# Fitting a helical minibinder to a DUF397 surface

Threonine, alanine and proline give a binder little to hold. Their side chains are small, and threonine puts a hydroxyl beside a methyl group, so a partner has to reconcile hydrogen bonding with close packing. That was the problem posed by a patch of strands and loops on a DUF397 domain-containing protein from Pseudonocardiaceae.

The target sequence: MSTPKRRAGWRKSTYSDQGNGCVEVDFTSDGVEIRHSKIPDSPVIRFTEAHWSLWLDEVINGDFTNSNGAVIVTTQPNAWTVHDPATAVTLVYDRSEWWSFERGVRDGEFDPKTAVTALS

The starting design, a 90-residue helical minibinder: QSEYEIYIDALKEFKKKDYKSDKEGAEEVKKYIKDKYKSELLVDNFANIYIQYAYMGNSIKEFLAFHLDLMFQNRKAFIALFERERLKNQ

This is the structural model for those sequences.
């Protein structure tokens, strides 16, 4: 019998407005998950920590080479679409939702906690 | 003609139609996908993208234009998805 997945809890960028949608991120025992806060039963995209770290670099650069191993980001005038080709799960964010996420990423808000354990 | 191209052509035809409501338009497309491809994954892919884009205040026709553009920009990934679903359902 497998052990239940452990979760740190869904959280959003400190730049996100109350009442608006946002990227939500959850650090789990087997990786990182993202969803859309305002979508009922939101689809979930899952990353390994390694894929997550590579993807965060693409998010910061804004130059989506889509070589992160997990997702394809497509940008359109007011939409950032995050597509997981293995599962077909897709999330769509507007400009304000994406901007808030990107700013949080730049501030290190979504860095994997395992990078800190080397100090303990 | 690949399943991807058949689907693209169908979406173009759905985009041309008039609907009583955006919800009814979305349901017509979902029914087509379900009947044609018999794939819950493809129905869910359409439905989830639609509801998120509709949440941004867009009509079914605006969504279909958006979705077509998304698929054109990601042709390789979507071709692979449709082929995988075709093989799984044989």
């Amino acid at each position: 019998m497998s052990t239940p997945k452990r979760r740190a809890g869904w959280r959003k960028s400190t730049y996100s407005d109350q009442g608006n949608g946002c990227v939500e991120v959850d650090f789990t025992s087997d990786g990182v998950e993202i969803r859309h806060s305002k979508i009922p039963d939101s689809p979930v995209i899952r990353f390994t920590e390694a894929h997550w770290s590579l993807w965060l670099d693409e998010v910061i650069n804004g130059d989506f080479t889509n070589s992160n191993g997990a997702v394809i980001v497509t940008t359109q005038p007011n939409a950032w679409t995050v597509h997981d080709p293995a599962t077909a799960v897709t999330l769509v964010y507007d400009r304000s939702e994406w901007w808030s996420f990107e700013r949080g990423v730049r501030d290190g808000e979504f860095d994997p906690k395992t990078a800190v354990t080397a100090l303990s | 003609q690949s399943e991807y191209e058949i689907y693209i052509d169908a979406l173009k035809e759905f985009k041309k139609k008039d609907y009583k409501s955006d919800k009814e338009g979305a349901e017509e497309v979902k029914k087509y996908i379900k009947d044609k491809y018999k794939s819950e994954l493809l129905v869910d892919n359409f439905a989830n993208i639609y509801i998120q884009y509709a949440y941004m205040g867009n009509s079914i026709k605006e969504f279909l234009a958006f979705h077509l553009d998304l698929m054109f920009q990601n042709r390789k990934a979507f071709i692979a998805l449709f082929e995988r679903e075709r093989l799984k359902n044989q």

All structures and outcomes here were computed by a structure prediction model, and none was confirmed by experiment. Each variant was built on the current lead, initially the starting design, and compared with it. Swaps always refer to binder residues.

## Helix 5 and the turn leading into it

The first variant combined Phe78Leu and Arg84Gln in helix 5. Phe78 had packed against the target's His83, while Arg84 had hydrogen-bonded to the backbone of the target's Pro85 and Ala86. Predicted affinity was far lower. Leu78 only grazed the histidine, and Gln84 found no lasting partner. Elsewhere, the binder's Tyr53 gained contacts while its Tyr55 and Phe66 lost some. The smaller side chains probably fell short of the target, though their separate effects were unknown.

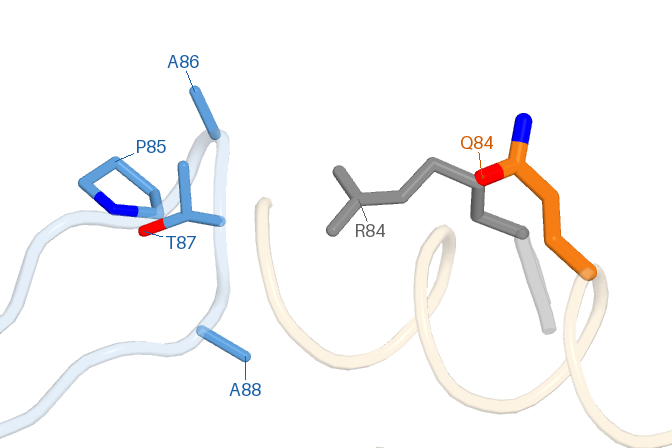
Arg84Gln near the target's Pro85, Ala86 and Ala88, with the old side chain in gray, the new one in orange and target residues in blue. These views use one predicted model apiece and draw its polar contacts as dashes; the text counts only contacts that most of the models share.

Gln73His and Asn74Tyr changed the end of helix 4 and the following loop. Both old residues had met the target's Thr74, Gln73 through packing and Asn74 through a hydrogen bond. This variant ranked far worse. Those interactions survived, and Tyr74 added packing on the target's Ile72 and His83, but the binder's Leu70 lost touch with Thr74. The new rings may have crowded out their neighbor.

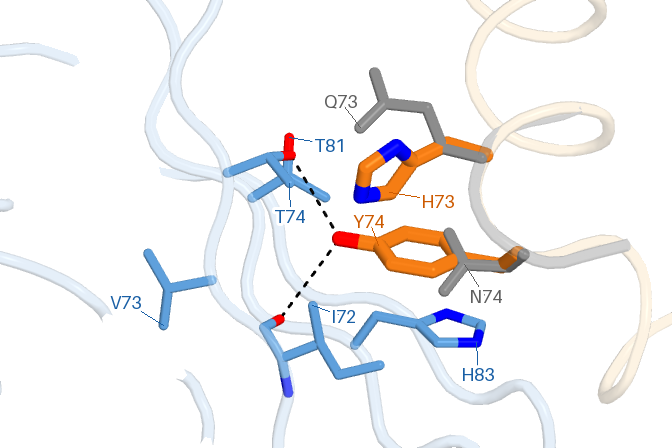
Asn74Tyr and Gln73His around the target's Ile72, Thr74 and His83, with the old binder laid onto the new pose.

Next came Asp69Asn with Arg84Ser. Asp69, in helix 4, had hydrogen-bonded to the target's Gln76, and Arg84 had reached the backbone of the Pro85 loop. The pair was expected to hurt badly. Asn69 merely rested against Gln76, and Ser84 held no steady contact. Losing hydrogen bonds in separate parts of the interface was a plausible cause.

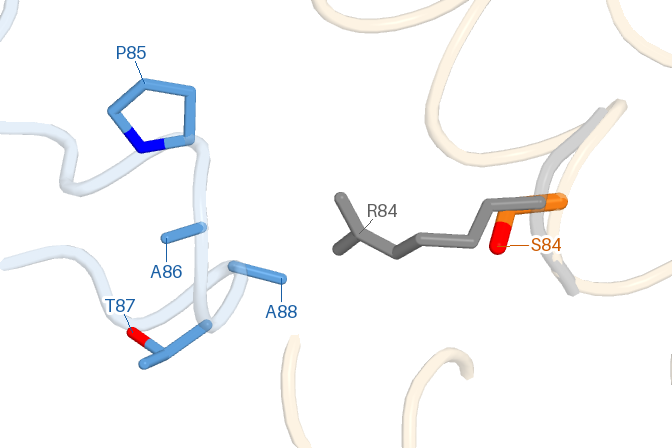
Arg84Ser beside the target's loop from Pro85 to Thr87.

## Helices 3 and 4 over the threonines

Leu70 in helix 4 had lain against the target's Thr74 and Thr81. Leu70Tyr was tried together with Arg84Ile, which replaced the arginine bonded to the target's loop. The result was expected to be a weaker binder. Tyr70 still covered the threonines, but Ile84, unable to hydrogen-bond through its side chain, made no stable contact. The binder's Tyr53 gained interactions as its Leu41, Asn45 and Asn48 lost some, suggesting that helix 3 had settled differently.

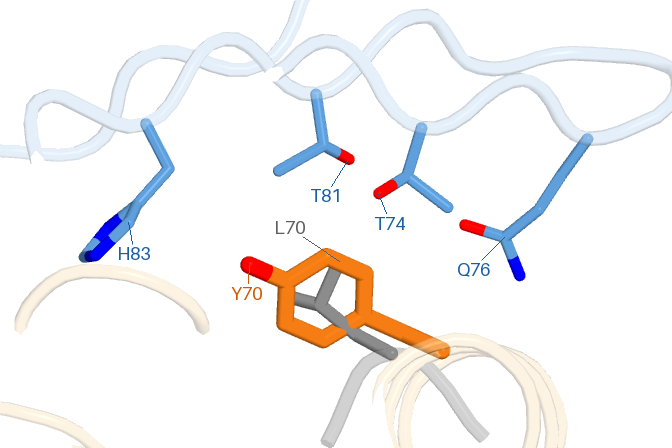
Leu70Tyr with the target's Thr74, Gln76, Thr81 and His83.

Ile49Phe and Leu70Phe put rings in place of the helix 3 isoleucine on the target's Thr90 and the leucine on its Thr74 and Thr81. The variant ranked worse. Both rings kept the old contacts, with Phe49 also reaching the target's Thr81 and Phe70 its His83, and the binder's Met56 picked up the target's Asn78. The contacts did not explain the decline, but touching more of the target evidently guaranteed nothing.

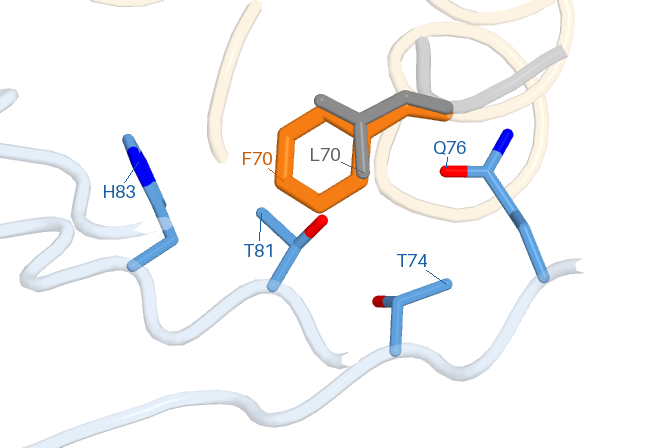
Leu70Phe among the target's Thr74, Thr81 and His83.

Ile49Asn and Leu70Gln made the same threonine-facing positions polar. Predicted affinity was lower. Asn49 stayed against the target's Thr90, while Gln70 traded its packing for a hydrogen bond to the target's Thr81. Burying amides carries a cost in lost water, which the new bond may not have repaid.

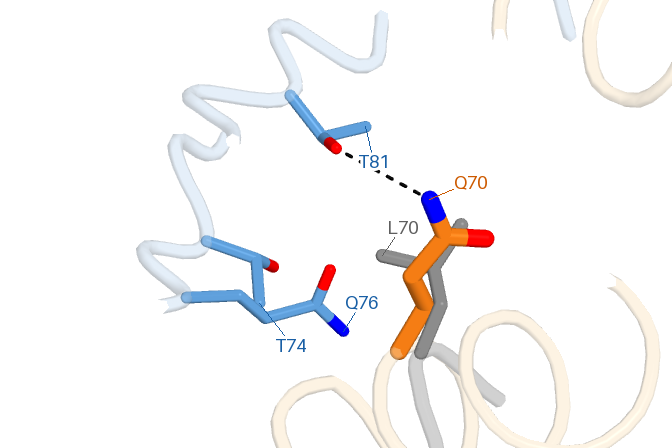
Leu70Gln near the target's Thr74, Gln76 and Thr81.

## Around the rim of the site

Met56Val was paired with Arg84Met. Met56, in helix 3, had leaned on the target's Asp94, and Arg84 had bonded to the Pro85 loop. This was expected to be a much weaker binder. The model could not place it confidently, so no new contacts could be read. Valine's short reach and methionine's lack of a side-chain hydrogen bond donor were both possible causes.

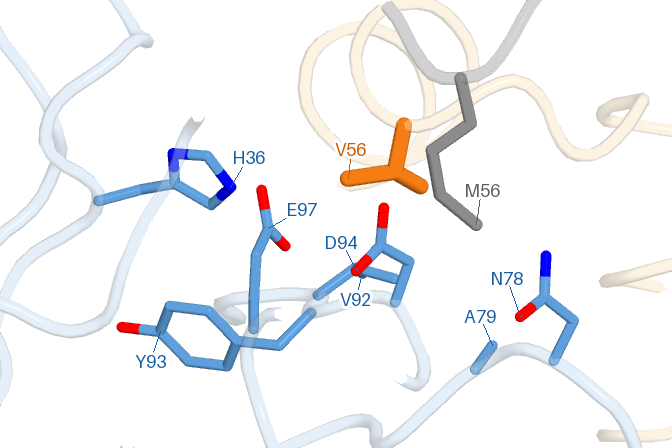
Met56Val with the target's Asn78, Val92 and Asp94.

In helix 4, Phe66His and Gln73Ser replaced a ring lying on the target's Gln76 and Ala79 and a glutamine lying on its Thr74. The variant ranked far worse, and its binding arrangement was uncertain. A more polar ring and a shorter side chain might have left too little packing along this helix.

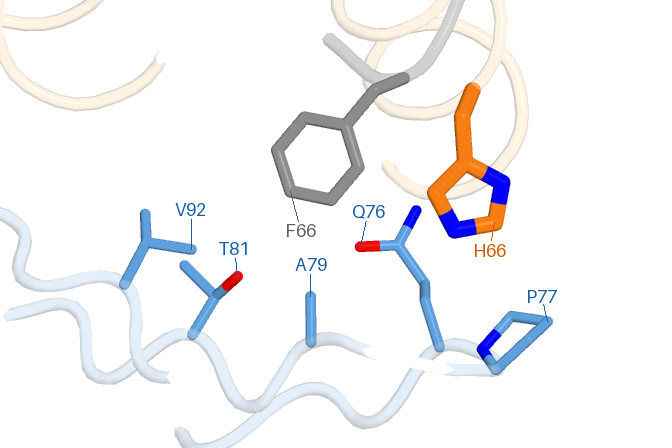
Phe66His near the target's Gln76 and Ala79, with the variant laid onto the earlier design's pose.

Tyr55 in helix 3 had packed against the target's Lys38 and Ile39 and hydrogen-bonded to the Lys38 backbone. Tyr55Phe removed its hydroxyl, while Arg84His replaced the loop-binding arginine. Together they were expected to hurt. Phe55 kept only Ile39, His84 had no consistent partner, and the binder's Phe66 slipped off the target's Ala79. Lost backbone hydrogen bonds offered a likely explanation.

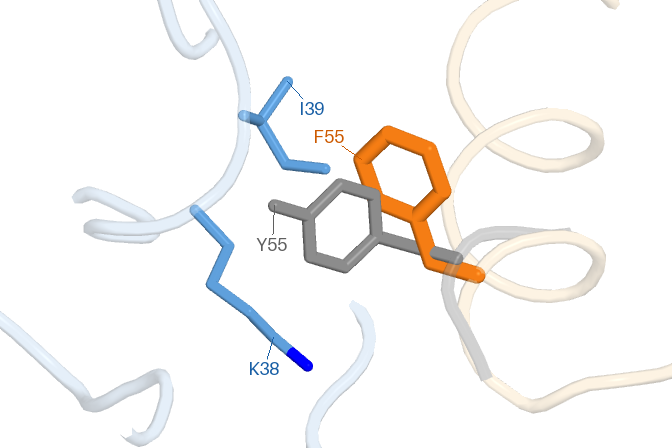
Tyr55Phe beside the target's Lys38 and Ile39.

Asp69Glu lengthened the acid bonded to the target's Gln76, and Leu81Ile reshaped a helix 5 residue packed on the target's Ala88. Predicted affinity was lower. Ile81 remained on the alanine, but Glu69 hardly met Gln76. Since the charge was unchanged, that hydrogen bond seemed to depend on exactly where the carboxylate sat.

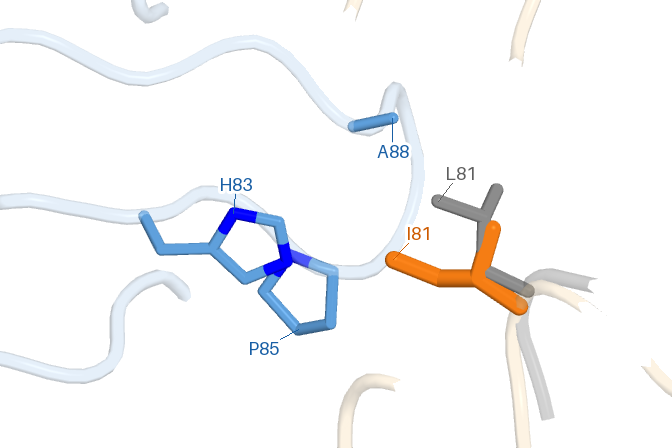
Leu81Ile near the target's His83, Pro85 and Ala88.

Met56Phe and Asp69Asn altered the residues touching the target's Asp94 and Gln76, respectively. The combination ranked far worse and yielded no reliable pose. Asn69 had already failed to keep the Gln76 hydrogen bond in an earlier variant, which may have happened again, but the phenylalanine could also have contributed.

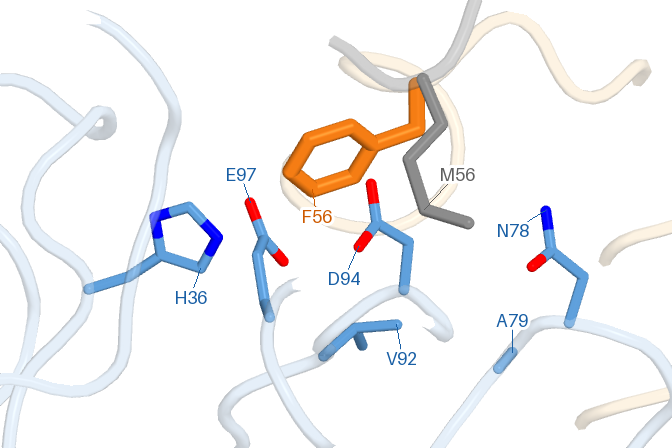
Met56Phe with the target's Asn78, Val92 and Asp94.

## Helix 5 and the middle of the interface

Lys76Asp and Ile79Glu changed helix 5 residues that had no steady contact with the target. This variant was expected to be a stronger binder and became the current lead. Neither acid engaged the target, although the backbone of the binder's Phe66 gained a hydrogen bond to the target's Gln76. The effect was presumably indirect, perhaps through surface charge or helix stability, since acids tend to suit the start of a helix. Both swaps were carried forward, and neither could be credited alone.

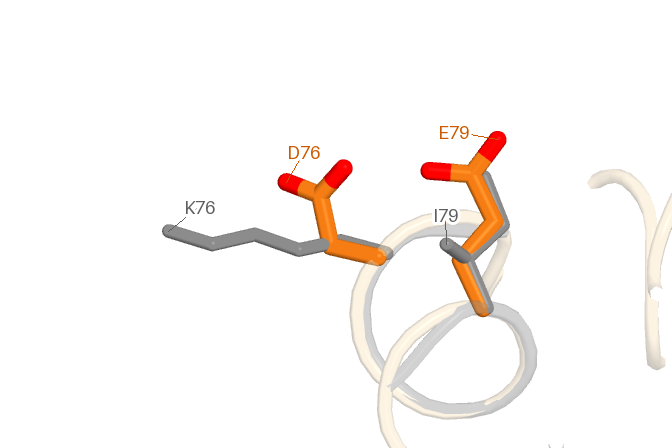
Lys76Asp and Ile79Glu, with no target residue close enough to be drawn.

On that background, Asp69Thr and Leu70His replaced the acid bonded to the target's Gln76 and the leucine over its Thr74 and Thr81. The variant ranked worse. Thr69 only packed on Gln76, and His70 touched the target's Thr81 and His83 but left Thr74. The binder's Phe66 and Gln73 gained interactions, while its Leu41 lost the target's Ala88 and its Asn45 lost the bond to the target's Thr90. Gains along helix 4 may have come at the expense of helix 3.

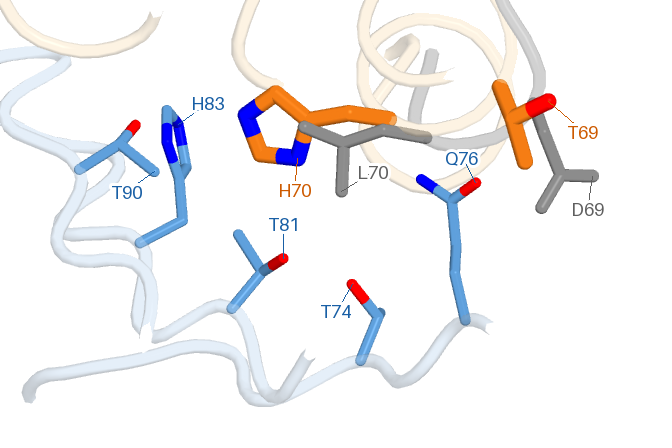
Leu70His and Asp69Thr facing the target's Thr74, Gln76, Thr81 and His83.

Met56Asp came with Leu70Phe, changing the methionine on the target's Asp94 and the leucine on its threonines. The swaps were expected to hurt. Asp56 formed a salt bridge with the target's Lys38 but also sat near the negative Asp94, where repulsion may have offset the benefit. Phe70 kept the threonines and again reached the target's His83, while the binder's Phe78 lost that histidine, possibly through competition.

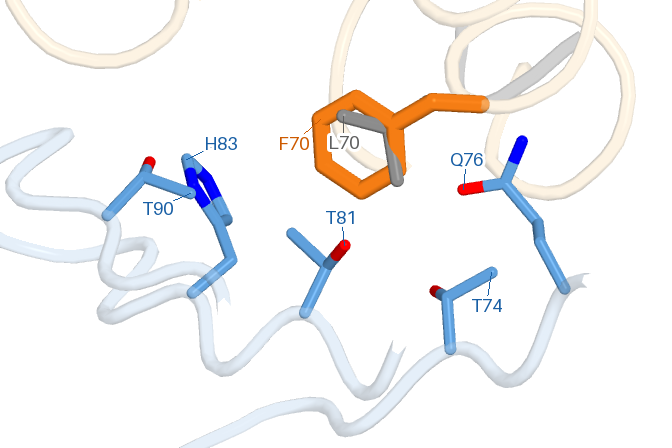
Leu70Phe against the target's Thr74, Thr81 and His83.

Met56Phe and Phe78Met exchanged the side chains that had packed on the target's Asp94 and His83. Predicted affinity was far lower. Each new residue kept its predecessor's partner, so the contacts left the drop unexplained.

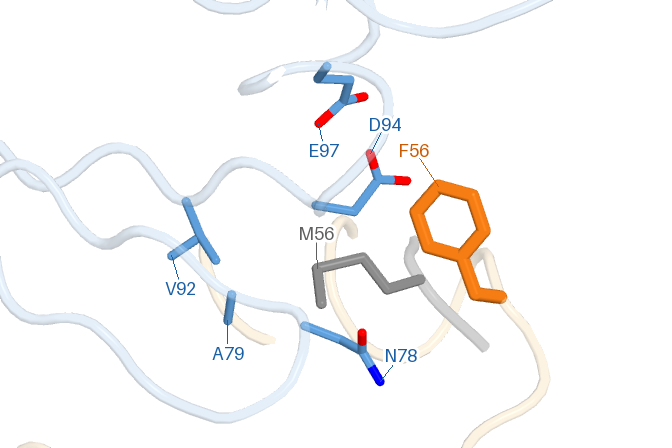
Met56Phe near the target's Asn78, Asp94 and Glu97.

## Helices 1 and 4, and the two asparagines

Ile6Glu in helix 1 and Phe72Met in helix 4 replaced hydrophobic residues with no lasting target contact. The variant ranked better and became the current lead, keeping both swaps. Neither new residue settled against the target, so the contacts offered no reason. A change in the binder's own packing or charge was one possibility.

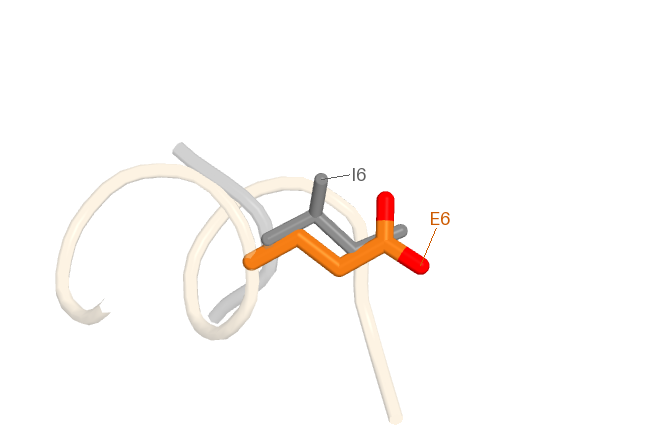
Ile6Glu, with no target residue near enough to be drawn.

Asn45Asp was combined with Leu81Phe. Asn45, in helix 3, had hydrogen-bonded to the target's Thr90 and the backbone of its Ala88, and Leu81 had packed on that alanine. The result was expected to be a far weaker binder. Both new residues touched Ala88, but the hydrogen bonds disappeared, and the binder's Leu41 and Phe66 lost the target's Ala88 and Ala79, respectively. Aspartate lacks asparagine's donor group, which probably mattered, though the larger ring may also have interfered.

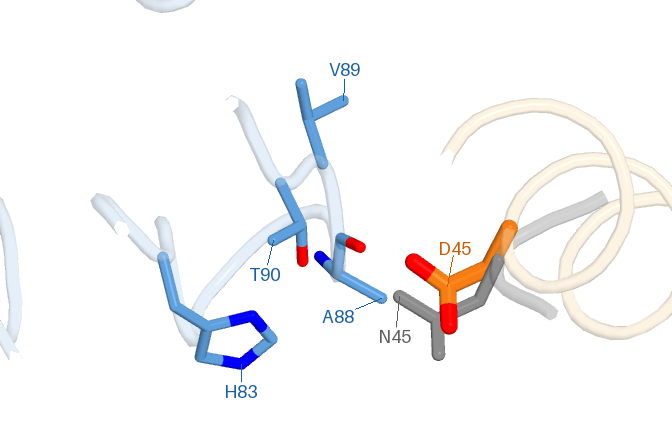
Asn45Asp beside the target's Ala88 and Thr90.

Met56Phe was also tried with Asn74Asp. In the current lead, Met56 had packed on the target's Asn78 and Asp94, and Asn74 had hydrogen-bonded to its Thr74. The pair was expected to hurt greatly, and no trustworthy pose emerged. Every variant containing Phe56 had ranked far worse, hinting that a rigid ring fitted poorly there, although it always had a companion swap.

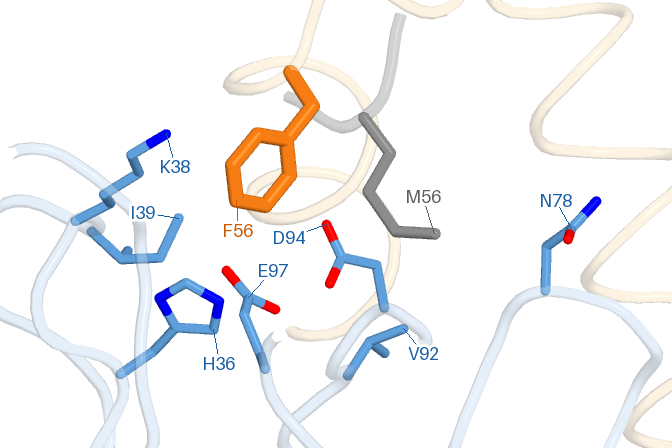
Met56Phe with the target's Lys38, Asn78 and Asp94.

## What this target wants

The best design carried Ile6Glu, Phe72Met, Lys76Asp and Ile79Glu. It had a confidently modelled interface and ranked far better than the start.

Its sequence: QSEYEEYIDALKEFKKKDYKSDKEGAEEVKKYIKDKYKSELLVDNFANIYIQYAYMGNSIKEFLAFHLDLMMQNRDAFEALFERERLKNQ

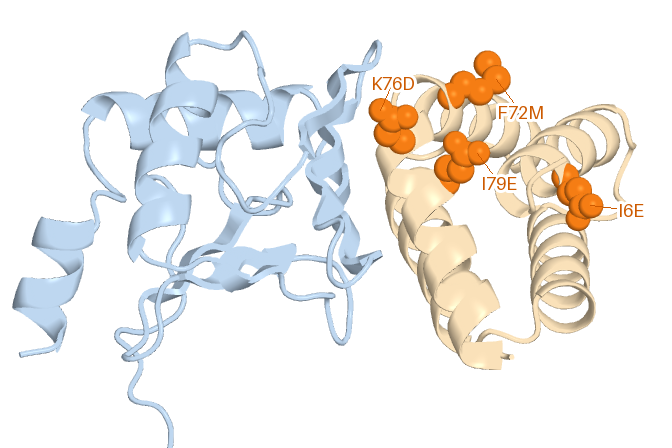
The final complex, with the target in pale blue, the binder in pale orange and the side chains that differ from the start as orange spheres.

Because swaps came in pairs, preferences at single positions remained inferences. For hydrogen bonding, the predictions favored the binder's original polar residues: Asn45 for the target's Ala88 backbone and Thr90, Asp69 for its Gln76, Asn74 for its Thr74, and the long Arg84 for its Pro85 backbone. The binder's Gln52, never varied, also bonded to the backbone of the target's Thr90 and Val92.

For packing, they favored the aliphatic Ile49 and Leu70 over the target's threonines, Leu81 on its Ala88, Gln73 on its Thr74, and a flexible, neutral Met56 by its Asn78 and Asp94. Rings suited the places that already had them: Tyr55 on the target's Lys38 and Ile39, Phe66 on its Gln76 and Ala79, and Phe78 on its His83.

The predictions argued against putting rings or polar groups at binder positions 49 and 70, placing an acid beside the target's Asp94, or disturbing the hydrogen-bonding side chains, even conservatively. They favored keeping the contact face intact and adjusting positions outside it, where the retained swaps mostly added negative charge.